The starting design is an antibody Fv, modelled against a DUF2171 domain-containing protein from Myxococcota. Residues are numbered sequentially along each chain.

Target: MQVGDQVYLKEGGTMFGAVRAVHAHGLQIYVENSGDFDVKAEAVAAVHDGKVLLNPEKLGPALRTAISHAHRAEEAR

Starting design: VH: QVQLVQSGGEVKKPGASVKVSCKASGYTLTDLGISWVRQAPGQGLEWMGWIYFNSGLTNYEQKFQGRVTMTTDTSTGTAYMELRSLTSDDTAVYYCARLMETDDYDVWESGMDVWGQGTTVTVSS VL: DIQLTQSPDSLAVSLGERATINCKSSQSLLYDNDGKNYLAWYQQKPGQPPKLLIYWASTRESGVPDRFSGSGSGTDFTLTISSLQAEDVAVYYCQQDLELPFTFGGGTKVDIK

Predicted structure:
Amino acid sequence: MQVGDQVYLKEGGTMFGAVRAVHAHGLQIYVENSGDFDVKAEAVAAVHDGKVLLNPEKLGPALRTAISHAHRAEEAR
Amino acid sequence: QVQLVQSGGEVKKPGASVKVSCKASGYTLTDLGISWVRQAPGQGLEWMGWIYFNSGLTNYEQKFQGRVTMTTDTSTGTAYMELRSLTSDDTAVYYCARLMETDDYDVWESGMDVWGQGTTVTVSS
Amino acid sequence: DIQLTQSPDSLAVSLGERATINCKSSQSLLYDNDGKNYLAWYQQKPGQPPKLLIYWASTRESGVPDRFSGSGSGTDFTLTISSLQAEDVAVYYCQQDLELPFTFGGGTKVDIK
């Protein structure tokens, strides 16, 4: 897991962000159109092929709201 | 309650490898983070790295990078630490320890709240 | 890497008296986002694994007697045993978990005078 890895909620889903930094207890991610969020390591479901999958059941409400809005900007383009 | 039970002590020759197991019970395995910490005779504690069961995500202390491999088997609730190319400097008690969890999404964990009993590895010619 | 320096290396305290152990960090352990200091204290008795006493610098782990308290912020931290008991004879370690790699202090051995 490294800076720049793409972030997803499910295998084959739409990317909503990227890894900004790796911390002692997890990672910081950039969420498109919403900025940076801290994500605990236990919320990471899988890491492979430059991708980070998050477990939505382990994410707080603010982050889940930000993720729901990320796709609107991508769709508008 | 979470308990960590480690495999038995081992005697190894220089150049060999050792693989220590750490079996977790108490049914919080899906989000469990495990640190490995060693202690040479008469010395302090030395952090080696951690692994998370869910993702297999690891982080190794630089000193061990290239010599250590940490893995998990989620079906048995067991974490493993393999240390290769052993020297006499690797003689130590090896502990596994659970990284504490909190219910707060916005607050990082701190501390290792459950420790295994330790596994003595002796490296001698 | 964050270095932790404990003092003293060893300490002898009369039964029922106060024991004070210091831990100094080479960098601040305060995480601005949550306002917590990422420092833990452990007790280790001979032949046993370490036991967590304090986390977030001042929060007592469940089951730890009230005589153990942690204080400090930033770079300077203290573990206090308000009234030393016979079972408190051990080596005490501080540990930071703000940044990787996690690091420990060198330990402080506490004995009864």

Heavy CDR-H3 wraps around target K40, with heavy W108 lying across target H25, G26 and D38 to K40. Heavy Y52 rests on the helical target residues A41 and E42. On the light side, CDR-L3 meets target A24 and H25, while CDR-L1 hydrogen-bonds to target D38. All structures and binding outcomes here are computed predictions, not measurements.

## Step 1: Size at the interface

The mutations heavy W108S and light D97F seem, in the model, to hurt binding. No reliable pose emerges, so the new contacts are unknown. Serine cannot cover the tryptophan's broad patch, and phenylalanine replaces an acid packed against target H25. Either could be responsible.

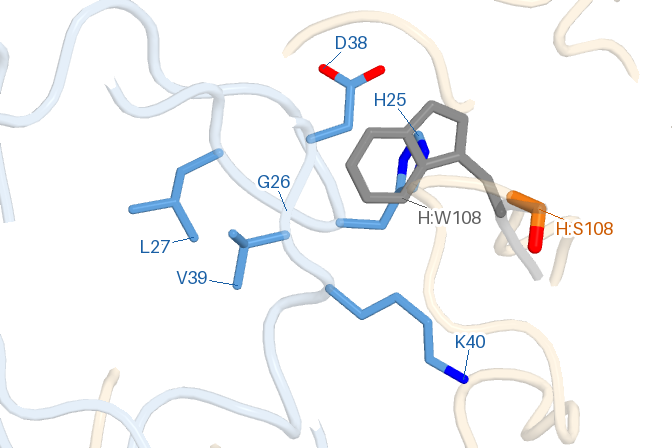
Heavy W108S near target H25, G26 and D38 to K40, with the old side chain gray, the new one orange and the target blue. Only one of the repeated predictions is pictured each time, with dashes for its possible hydrogen bonds; the description keeps to bonds found in a majority of the models.

## Step 2: Along CDR-H3

With heavy M100R, E101Y and Y105P in place, predicted binding is stronger than for the running best. Heavy Y101 packs on target E42 where a glutamate faced a like charge, plausibly relieving repulsion, and heavy R100 just grazes E42. Heavy P105 keeps target L59 and G60 but gives up K58. All three mutations carry forward, sharing the credit.

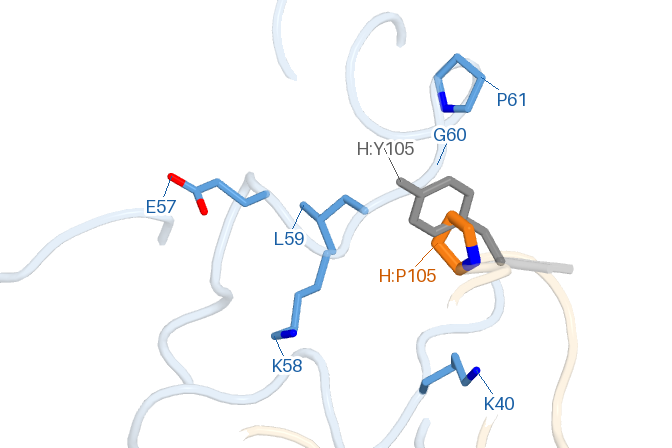
Heavy Y105P beside target K58, L59 and G60.

## Step 3: Three loops

Heavy Y52G, heavy D104Y and light L100E greatly weaken predicted binding, and the pose becomes uncertain. Glycine removes the ring that covered target A41 and E42, while glutamate puts a charge where leucine touched nonpolar target A24. Heavy D104 bonded to target K40 through its backbone, so that substitution is harder to judge.

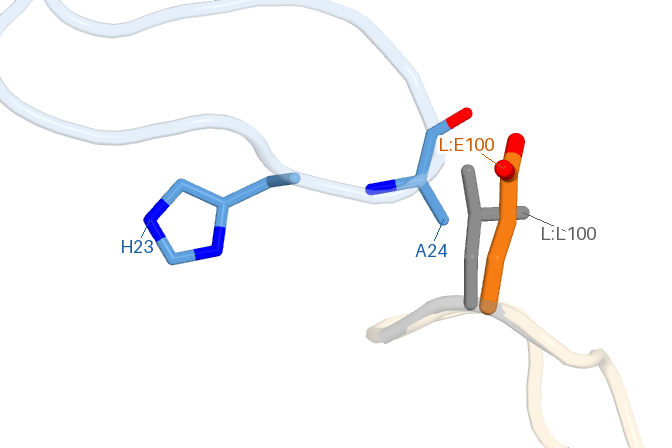
Light L100E near target H23 and A24, with the variant laid onto the earlier design's pose.

## Step 4: Ionizable side chains

Given heavy T102E, heavy S110E and light L98H, the binder's hold is expected to loosen. Heavy 102 keeps its backbone bond to target K40, and heavy 110 still only brushes target H25. Light 98, however, loses its backbone-to-backbone hydrogen bond with target A24. That loss may outweigh a new salt bridge between heavy E109 and target K40.

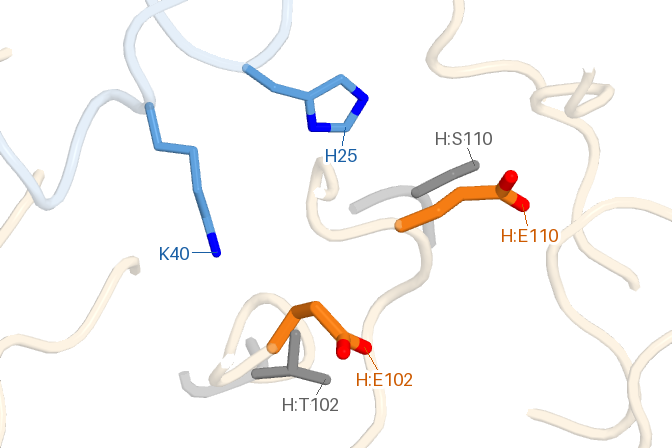
Heavy T102E and S110E with target H25 and K40.

## Step 5: CDR-H1 and CDR-L3

Heavy D31I, light D97Y and light L100P appear very damaging to predicted binding. The model finds no dependable pose. Isoleucine cannot form heavy D31's salt bridge with target K58, tyrosine may crowd target H25 where light D97 hydrogen-bonded, and proline could distort the loop against target A24.

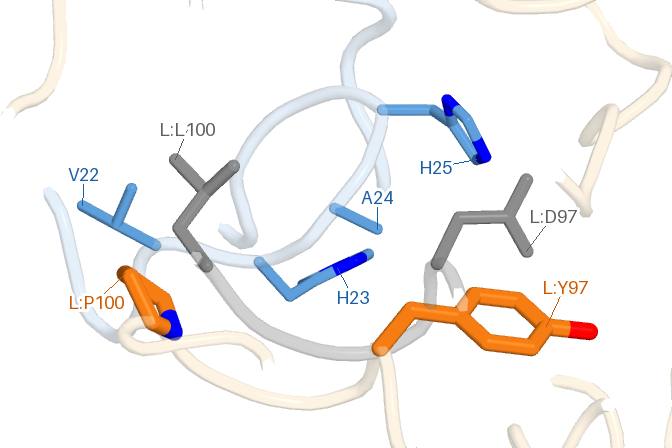
Light D97Y and L100P near target V22 to H25.

## Step 6: Heavy 101, 102 and 108

With heavy Y101N, T102Q and W108V, modelled binding is weaker than for the running best. Heavy N101 adds a hydrogen bond to target K40, and heavy Q102 keeps the backbone bond there. But valine touches only target D38, whereas tryptophan also spanned H23, H25 to L27, V39 and K40. Lost coverage is the likeliest cause.

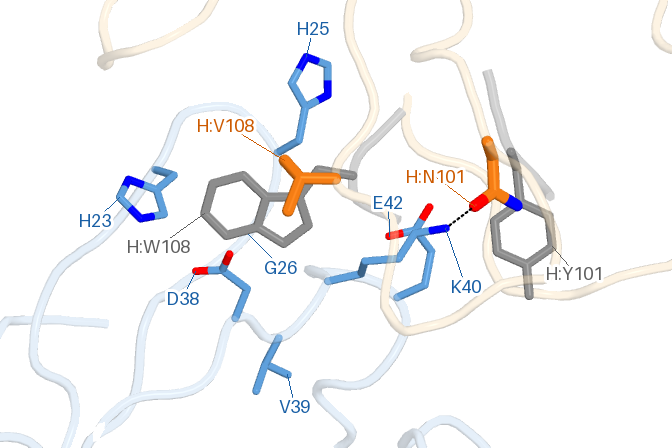
Heavy W108V and Y101N with target H25, D38, K40 and E42.

## Step 7: Short polar side chains

Heavy Y101S, T102N and E109D strengthen predicted binding. Heavy S101 hydrogen-bonds to target E42 in place of tyrosine's packing, and heavy N102 retains the backbone bond to target K40. Heavy D109 keeps its backbone bond to target H25 and adds a salt bridge with K40, despite lying near acidic E42. Better polar pairing may explain the gain, and all three carry forward.

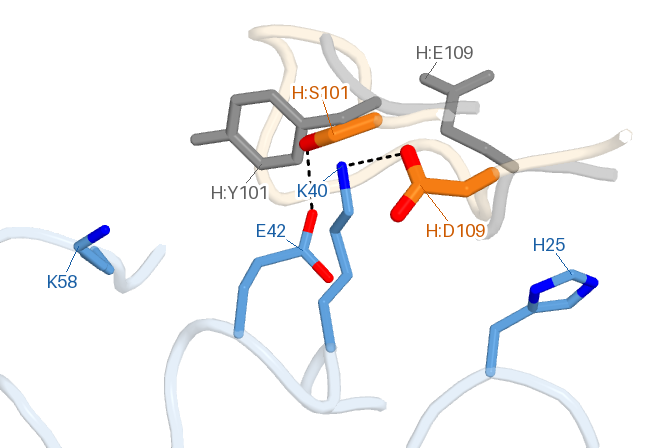
Heavy E109D and Y101S with target H25, K40 and E42.

## Step 8: Aromatic positions

With heavy Y52F, F53L and W108F present, the binder's hold is expected to stay about the same. Heavy F52 still packs on target A41 and E42, heavy F108 covers much of the tryptophan's patch, and heavy 53 has no steady contact either way. A ring appears sufficient at both contact positions, but the running best stands.

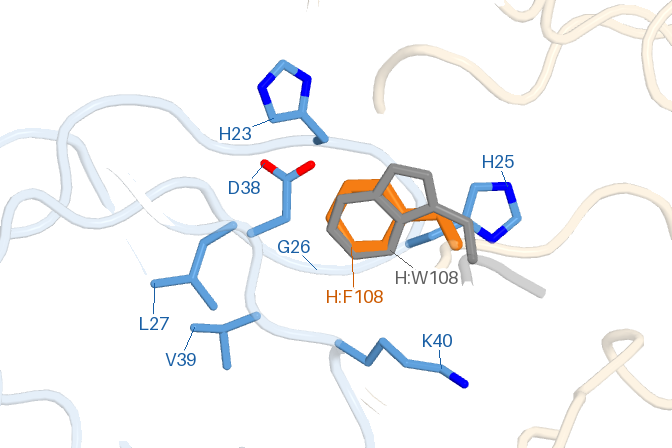
Heavy W108F with target H25, G26 and D38 to K40.

## Step 9: Around the rim

Heavy S55D, heavy D104T and light N33S look unfavorable for predicted binding. Heavy 55 shifts from target V44 to A45, heavy T104 keeps the backbone bond to target K40, and light S33 gains a hydrogen bond to target D38. Placing a charge against nonpolar residues may be costly, as may heavy W108 slipping off target H25.

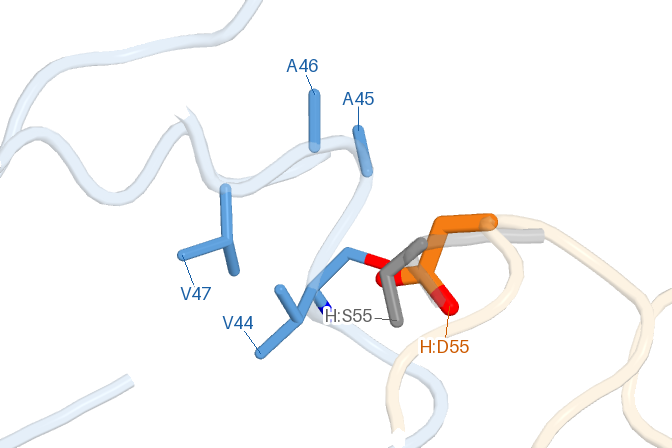
Heavy S55D beside target V44 to V47.

## Step 10: Light-chain hydrophobics

With light L29V and F102M in place, computed binding is stronger than for the running best. Light 29 has no steady target contact before or after. Light M102 keeps target A24 but drops the phenylalanine's contact with H25. Elsewhere, heavy N102 adds a hydrogen bond to target K40 and heavy W108 reaches target L27. The benefit may be indirect, and both mutations carry forward.

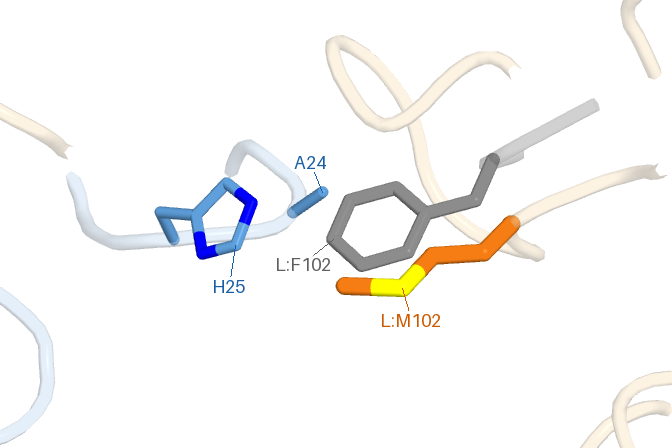
Light F102M beside target A24 and H25.

## Step 11: Small changes

Heavy V107I, heavy D109E and light D32S leave predicted binding essentially unchanged. Heavy I107 makes a backbone bond to target K40, which valine only grazed, and light 32 still lacks steady contact. Heavy 109 keeps its backbone bond to target H25, suggesting that either acid serves. The running best stays.

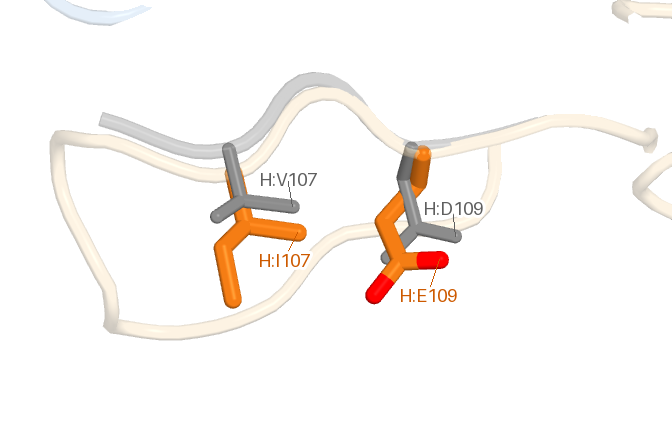
Heavy D109E and V107I, with no target residue close enough to draw.

## Step 12: Exchanging polarity

Once heavy Y52Q, heavy D109L and light D97L are present, the predicted hold loosens sharply. No trustworthy pose remains. Glutamine lacks the ring that lay on target A41 and E42, and the leucines replace acids that both bonded to target H25, the heavy one through its backbone. The individual costs cannot be separated.

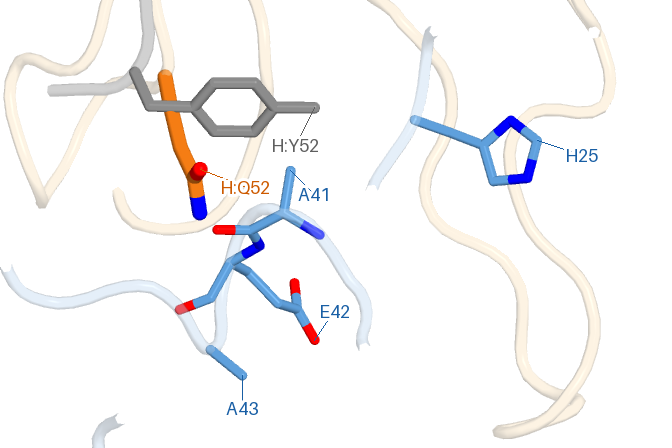
Heavy Y52Q near target A41, E42 and A43.

## Step 13: The CDR-L1 tyrosines

Heavy S110I, light Y31E and light Y38F seem, by prediction, to hurt binding badly. Light Y31 packed on target H23 and D38 and hydrogen-bonded to D38, whereas glutamate sets a like charge beside that acid, probably repelling it. Light F38 loses the tyrosine's contact with target H25. Heavy 110 still scarcely meets H25.

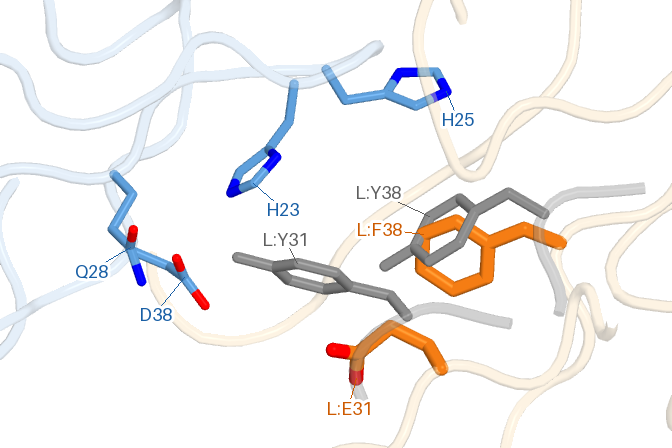
Light Y31E and Y38F with target H23, H25 and D38.

## Step 14: Nonpolar substitutions

With heavy L57I, light Y31F and light Y38V, predicted binding is weaker than for the running best. Heavy I57 keeps target V44 and V47 but loses M1. Light F31 still packs on target D38, but has no hydroxyl to bond with it and loses target H23. Light V38 misses target H25. The milder decline than in step 13 is consistent with keeping a ring and avoiding repulsion.

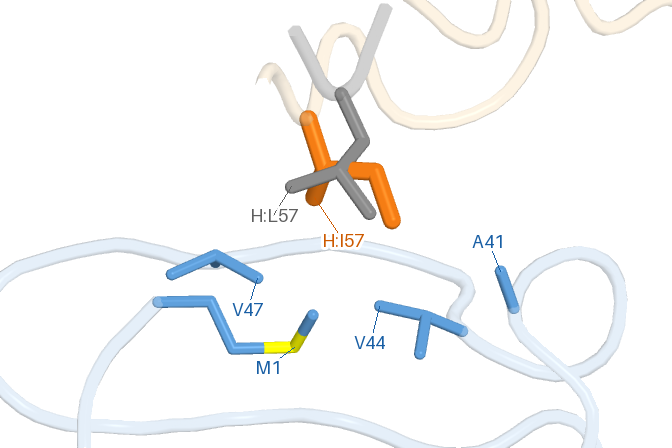
Heavy L57I with target M1, V44 and V47.

## Step 15: Near the histidines

Heavy D109W, light Y31T and light E99N greatly weaken modelled binding. Heavy W109 preserves the backbone bond to target H25, but light T31 has no steady contact, abandoning target H23 and D38. Light N99 loses the glutamate's hydrogen bond to target H23 and only brushes A24. These light-chain losses plausibly contribute.

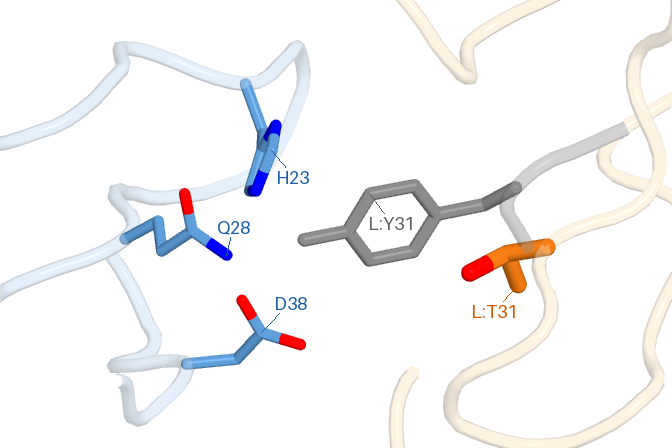
Light Y31T with target H23, Q28 and D38.

## What the target wants

The best design comes from step 10 and carries heavy M100R, E101S, T102N, Y105P and E109D with light L29V and F102M. It has a confidently modelled interface and is predicted to bind far better than the start.

Final design: VH: QVQLVQSGGEVKKPGASVKVSCKASGYTLTDLGISWVRQAPGQGLEWMGWIYFNSGLTNYEQKFQGRVTMTTDTSTGTAYMELRSLTSDDTAVYYCARLRSNDDPDVWDSGMDVWGQGTTVTVSS VL: DIQLTQSPDSLAVSLGERATINCKSSQSVLYDNDGKNYLAWYQQKPGQPPKLLIYWASTRESGVPDRFSGSGSGTDFTLTISSLQAEDVAVYYCQQDLELPMTFGGGTKVDIK

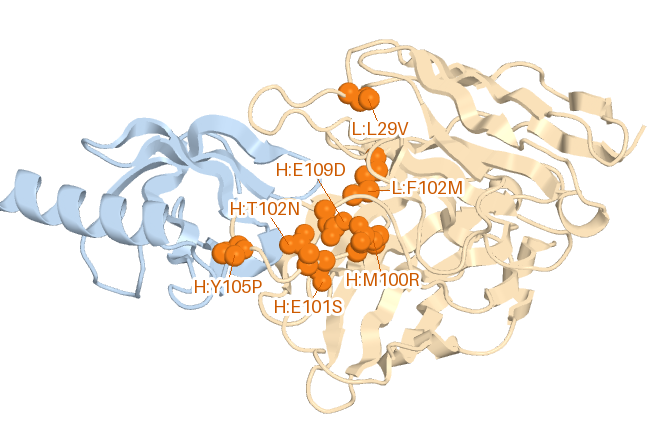
The whole final complex, target pale blue and binder pale orange, with side chains that differ from the start as orange spheres.

Because mutations come in groups, preferences at single positions are inferences. The predictions favor aromatic rings at heavy 108, over target H25, D38 and K40, and at heavy 52, over target A41 and E42. They favor tyrosine at light 31, to pack on target H23 and bond to D38, and at light 38, against target H25.

The histidines suit acidic partners, with light D97 at target H25 and light E99 at target H23. Target A24 suits nonpolar light L100 and M102 and a backbone bond from light L98. Around target K40 and E42, the predictions favor small polar residues at heavy 101 and 102, an acid at heavy 109, and intact CDR-H3 backbone bonds. At the edges, heavy D31 pairs with target K58 and heavy L57 covers target M1, V44 and V47.

The changes to avoid, by these predictions, are removing the contact rings, making light 97 hydrophobic, and placing acids against target D38 or the nonpolar A24, V44 and A45.